The target is a cysteine-rich CPCC domain-containing protein from Campylobacterales, and the sequence used here may be a single domain of it.

Target sequence: MSLALCFNCGNVKFGALCECDKCGIASTGDMDLDILFSDWHFSEDVLSKFGNVIVQIQQNTNDKNLAFWTFLKFISNEYPKILSIDVDERLVNEVEQILAELQIERFEIA

The site is mostly loop, with a short helical stretch. A 79-residue minibinder faces it with its first and third helices.

Starting binder: SPEVRRTELELVTLARNVKRARPGEYPSLLSQLKSLRRTVTALLRRAKREGDKDDIRYLQAQLKVINQQIAIVEDKINN

The target's loops present Ser2, Phe14, Leu17, Cys18, Trp40 and the acidic Glu19, Asp21 and Asp39, while the helical stretch carries Met31, Asp32 and Ile35. All structures and changes in binding described here are computed, and none has been checked by measurement. Each variant is built on the best design so far and compared with it. Edits are always to the binder.

The Leu9→Asp variant's predicted affinity for the target is lower than that of the starting design. Leu9, in helix 1, rests against the target's Trp40, and with Asp there the complex cannot be modelled reliably. A short, charged side chain is probably a poor substitute for a hydrophobic one beside an indole ring. Leu9 stays.

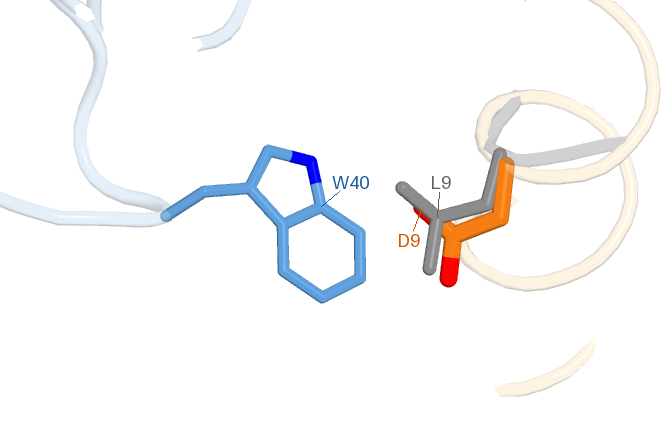
Leu9→Asp beside the target's Trp40, with the variant laid onto the earlier design's pose, the old side chain in gray, the new one in orange and target residues in blue. The close-ups each come from a single predicted structure, whose polar contacts are dashed; the text goes by what most predictions agree on, which may be fewer bonds.

If Arg57→Asn is engineered into this binder, the target is expected to find it a looser partner. From helix 3, Arg57 lies against the target's Phe14, hydrogen-bonds to the backbone of Glu19 and forms a salt bridge with Asp21. The variant has no dependable pose, but Asn lacks both the reach and the charge that let Arg do all three. Arg57 is retained.

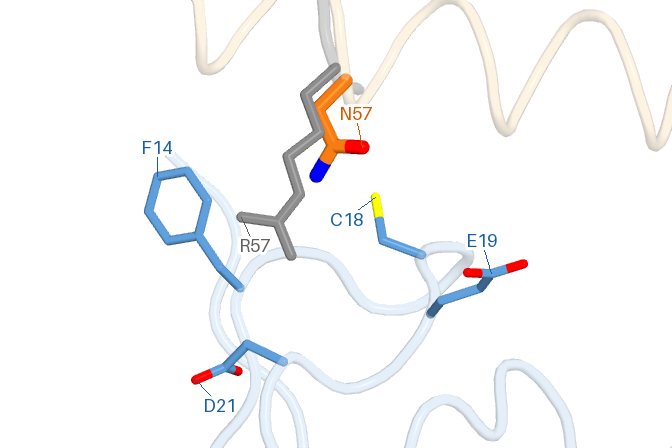
Arg57→Asn with the target's Phe14, Cys18, Glu19 and Asp21.

For this binder, Arg16→His is predicted to hinder binding. Arg16, in helix 1, pairs with the target's Asp32, and the placement of the His variant is uncertain. Histidine is shorter and mostly uncharged at neutral pH, so it would be unlikely to sustain that salt bridge. The edit is dropped.

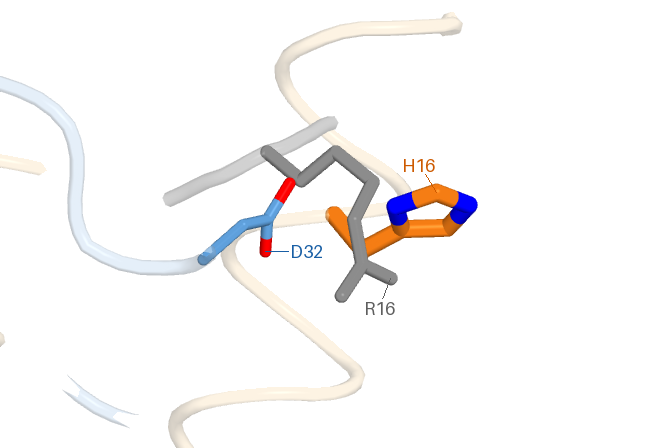
Arg16→His with the target's Asp32.

Together, Tyr58→Val, Ala61→Gly and Gln62→Ile in helix 3 disfavor binding in the model. Tyr58 hydrogen-bonds to the target's Ser2 and lies against Ser2, Phe14 and Gly15. Ala61 sits on Cys18, and Gln62 only grazes Leu17. No trustworthy pose emerges for the variant. Lost contact surface and a helix loosened by glycine are both plausible causes, but the three edits cannot be separated, and none is kept.

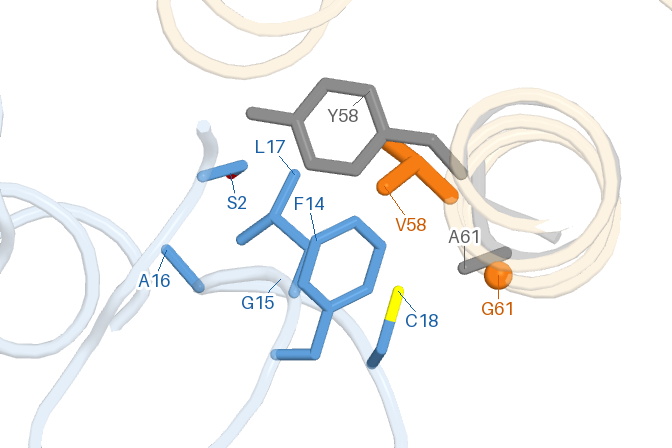
Tyr58→Val and Ala61→Gly with the target's Ser2, Phe14, Gly15, Ala16, Leu17 and Cys18.

The variant combining Val12→Phe, Ala15→Phe and Tyr58→Ile has about the same predicted affinity as the starting design. In helix 1, Phe12 keeps Val's contact with the target's Ile35 but not with Met31, while Phe15 covers Met31, as Ala did, and adds Asp32. Of Tyr58's partners, Ile58 retains only Phe14.

Elsewhere, the binder's Lys19 replaces Arg16 as the partner of Asp32, Ala61 reaches Leu17, Glu8 shifts its packing from Ile35 to Trp40, and Lys64 loses its salt bridge to the target's Glu19. Gains and losses may simply cancel, and the starting design remains the best so far.

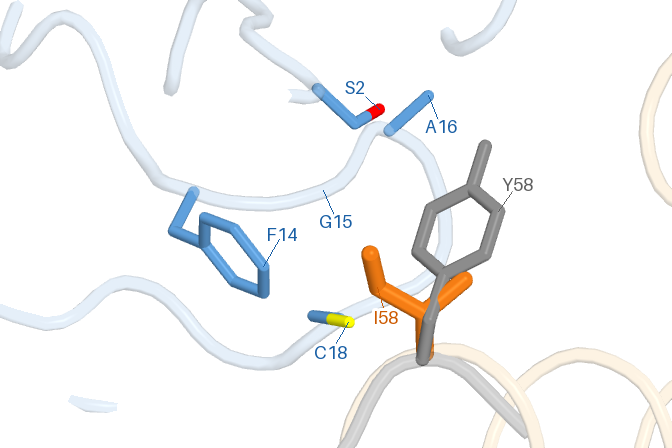
Tyr58→Ile with the target's Ser2, Phe14, Gly15, Ala16 and Cys18.

With Leu9→Ile, the target is expected to find the binder a looser partner. The Leu side chain packs against the target's Trp40, whereas the Ile variant cannot be placed with confidence. Since Ile is just as hydrophobic and, like Asp, falls short of Leu, the position seems to depend on shape as well as on nonpolar character. Leu9 again stays.

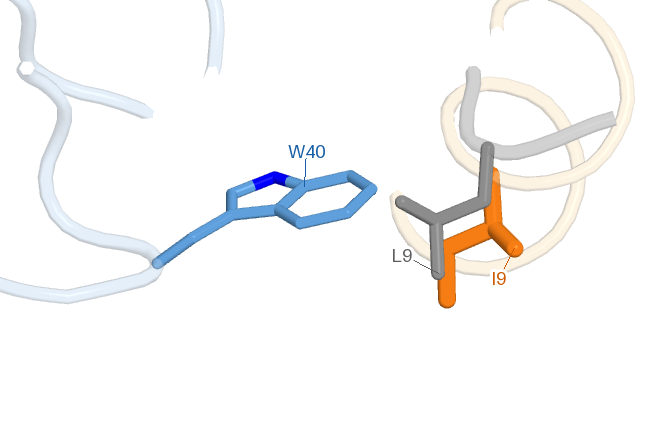
Leu9→Ile with the target's Trp40.

For this binder, Tyr58→His is predicted to help binding. His58 still lies against the target's Ser2 and Phe14, but gives up the hydrogen bond to Ser2 and the contact with Gly15. A shorter list of contacts does not explain a gain, though the smaller ring may fit more easily against these loops. The His58 variant becomes the best design so far.

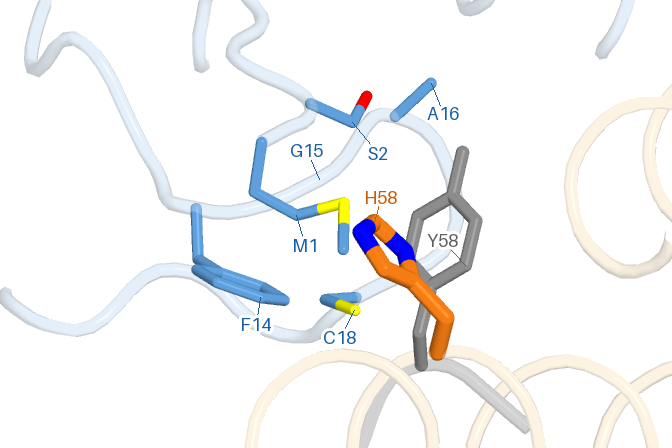
Tyr58→His with the target's Met1, Ser2, Phe14, Gly15, Ala16 and Cys18.

Val65→Ile, within helix 3, favors binding to the target in the model. Val65 touches only the target's Met31, whereas Ile65 spans Met31 and Leu17. The binder's Val12 also comes to rest on Leu17, while His58 leaves Ser2. The extra carbon probably fills space between two nonpolar target side chains and buries more hydrophobic surface. Ile65 is carried forward alongside His58.

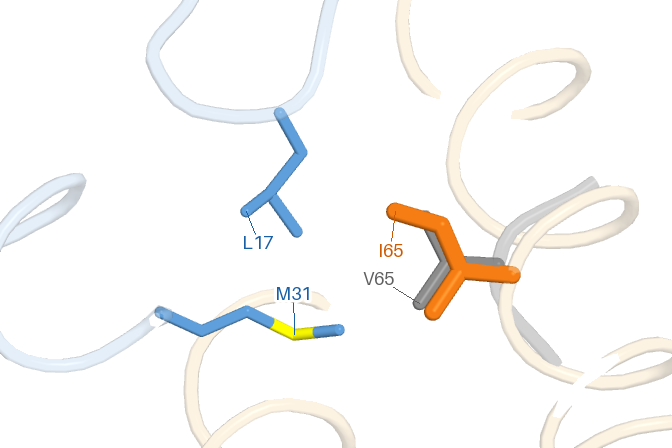
Val65→Ile with the target's Leu17 and Met31.

The variant with Arg5→Ala, Arg57→Ile and His58→Tyr has a far lower predicted affinity than the best design so far. Arg5, in helix 1, forms a salt bridge with the target's Asp39 and leans on Trp40. Arg57 pairs with Asp21, and both it and His58 touch Phe14. The variant yields no reliable complex. Removing two positive charges from an acidic site while undoing an earlier gain could account for the drop, although each edit's share is unknown. All three are discarded.

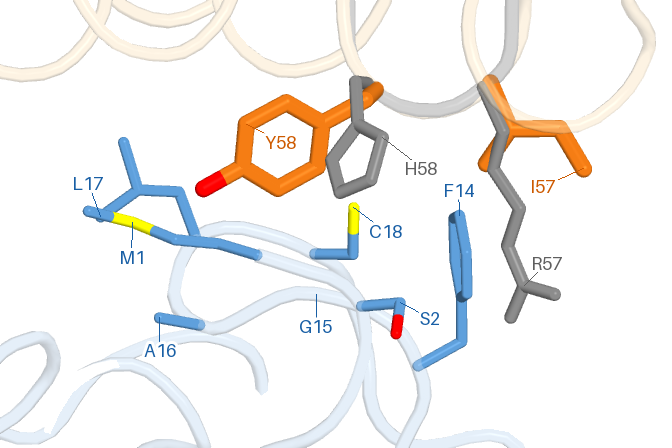
His58→Tyr and Arg57→Ile with the target's Met1, Ser2, Phe14, Gly15, Ala16, Leu17 and Cys18.

If Leu14→Ile is introduced, the target is expected to find the binder an essentially unchanged partner. Neither side chain at this helix 1 position makes lasting contact with the target, which fits a neutral result. The binder's Lys19 picks up a hydrogen bond to the backbone of the target's Gly29, with no evident benefit. The binder keeps Leu14.

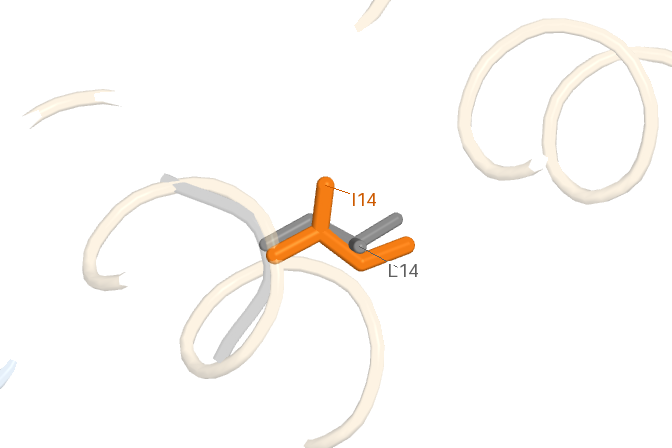
Leu14→Ile, with no target residue close enough to be drawn.

Made together, Pro2→His, Ala15→Gly and Ala42→Ser are predicted to help binding. Positions 2 in helix 1 and 42 in helix 2 have no persistent contact with the target before or after. Ala15 packs against the target's Met31, which Gly15 only brushes, and the binder's Val12 loses its contact with Leu17. The contacts do not account for the improvement, and no single edit can be credited. All three enter the best design so far.

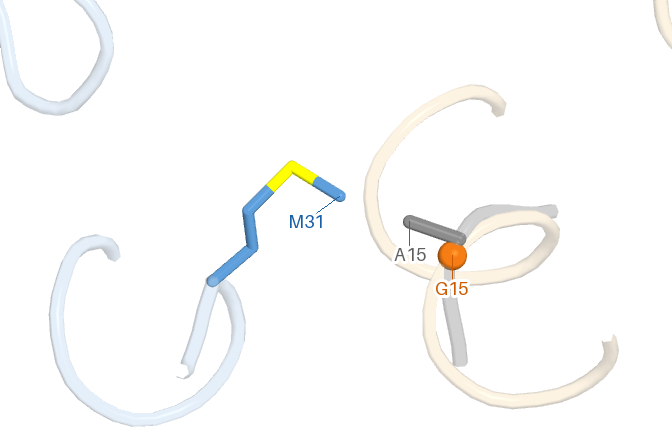
Ala15→Gly with the target's Met31.

The combination of Glu8→Asp, Val12→His and Ile65→Leu strongly disfavors binding in the model. Before the edits, Glu8 in helix 1 hydrogen-bonds to the target's Trp40 and lies along Leu17 and Ile35. Val12 touches Met31, Asp32 and Ile35, and Ile65 covers Leu17 and Met31. Afterwards the pose is undetermined. A shorter acid, a polar ring and a differently branched side chain all arrive at one largely hydrophobic patch, and any of them could be responsible. None is adopted.

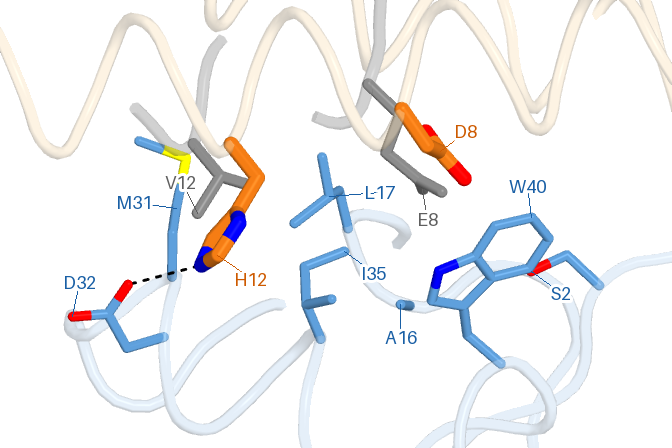
Val12→His and Glu8→Asp with the target's Ser2, Ala16, Leu17, Met31, Asp32, Ile35 and Trp40.

The variant carrying Asp54→Ser, His58→Asn and Lys64→Arg, all in helix 3, has a lower predicted affinity than the best design so far. Ser54 and Asn58 both touch the target's Phe14, as their predecessors do. Arg64 loses the salt bridge that Lys makes with the target's Glu19 and merely skims Leu17 and Ala26, while Arg57 regains a hydrogen bond to the Glu19 backbone. The missing salt bridge is a plausible cause, though the edits are not tested apart. They are not carried forward.

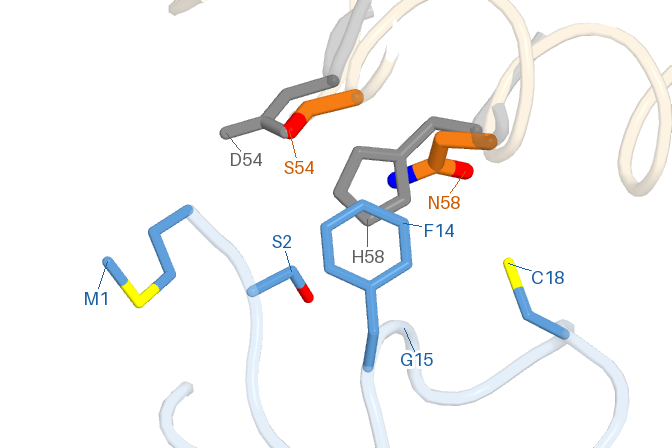
His58→Asn and Asp54→Ser with the target's Met1, Ser2, Phe14, Gly15 and Cys18.

With His58→Glu, the target is expected to find the binder about as tight a partner as before. Glu58 lies against the target's Phe14 just as His does, which suggests that this contact needs no aromatic ring. The binder's Leu11 gains a contact with Met31, and Arg57 loses its salt bridge to Asp21, perhaps because of the new negative charge next door. With no net gain, His58 stays.

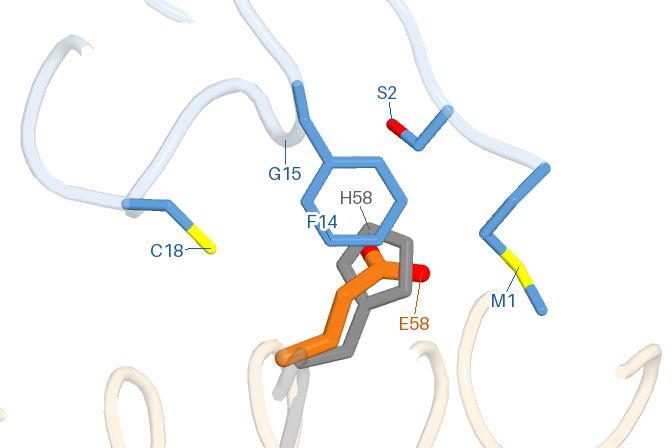
His58→Glu with the target's Met1, Ser2, Phe14, Gly15 and Cys18.

For this binder, Ala61→Asn is predicted to hinder binding greatly. Asn61 keeps Ala's contact with the target's Cys18 and adds a hydrogen bond to the backbone of Leu17, while the binder's Arg16 gains packing against Asp32. These added contacts do not explain the loss. One possibility is that a larger, polar group crowds the loop and sheds water at a cost that one hydrogen bond cannot repay. Ala61 is retained.

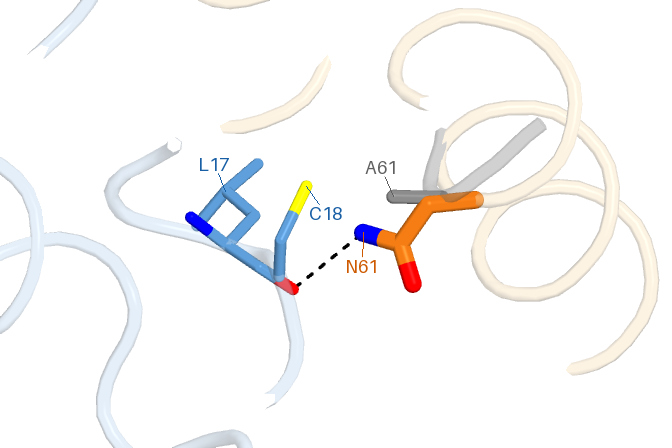
Ala61→Asn with the target's Leu17 and Cys18.

Val12→Ile, within helix 1, strongly disfavors binding in the model. Ile12 still packs against the target's Met31 and Ile35 but no longer against Asp32, and the binder's Ala61 gains a contact with Leu17. Such modest shifts hardly explain so large a drop. Bulk alone is not a sufficient reason either, since Phe12 is tolerated in company with other edits. The fit here seems to depend on exact shape and surroundings, and Val12 stays.

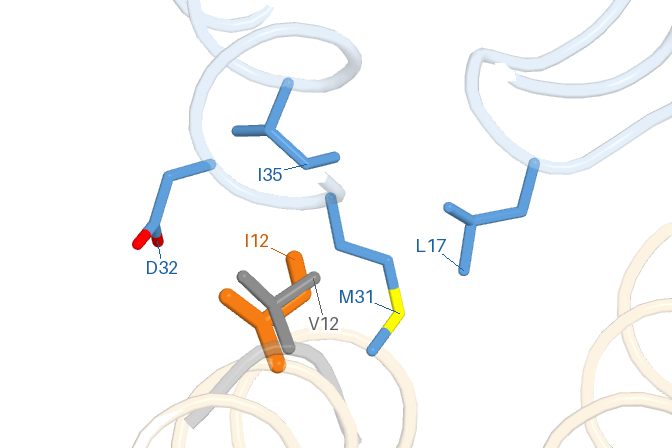
Val12→Ile with the target's Leu17, Met31, Asp32 and Ile35.

The best design overall carries Pro2→His, Ala15→Gly, Ala42→Ser, Tyr58→His and Val65→Ile. It is predicted to bind far better than the starting design, and its interface is modelled with confidence.

Final binder: SHEVRRTELELVTLGRNVKRARPGEYPSLLSQLKSLRRTVTSLLRRAKREGDKDDIRHLQAQLKIINQQIAIVEDKINN

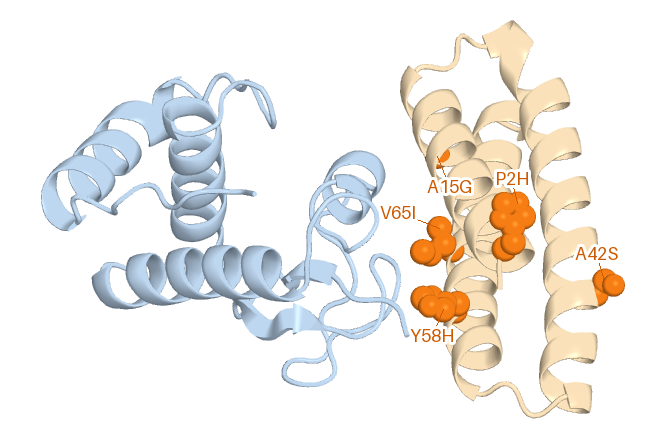
The whole final complex, with the target in pale blue, the binder in pale orange and the side chains that differ from the start as orange spheres.

The predictions favor a closely fitted nonpolar center: Leu at binder position 9 against the target's Trp40, Val at 12 against Met31 and Ile35, Ile at 65 across Leu17 and Met31, and a small Ala at 61 on Cys18. Against the target's Phe14, position 58 does better with His than with Tyr and accepts Glu about as well as His. The binder's Glu8 adds a hydrogen bond to Trp40.

Around that center, the predictions favor long, positively charged side chains facing the target's acids: Arg5 with Asp39, Arg16 with Asp32, Arg57 with Asp21 and Lys64 with Glu19. The support is most direct at 16 and 57, which are edited singly. The changes to avoid are shorter, uncharged residues at those two positions, Asp or Ile at 9, Ile at 12 and Asn at 61. Even a conservative swap or an added hydrogen bond can lower predicted affinity at this site.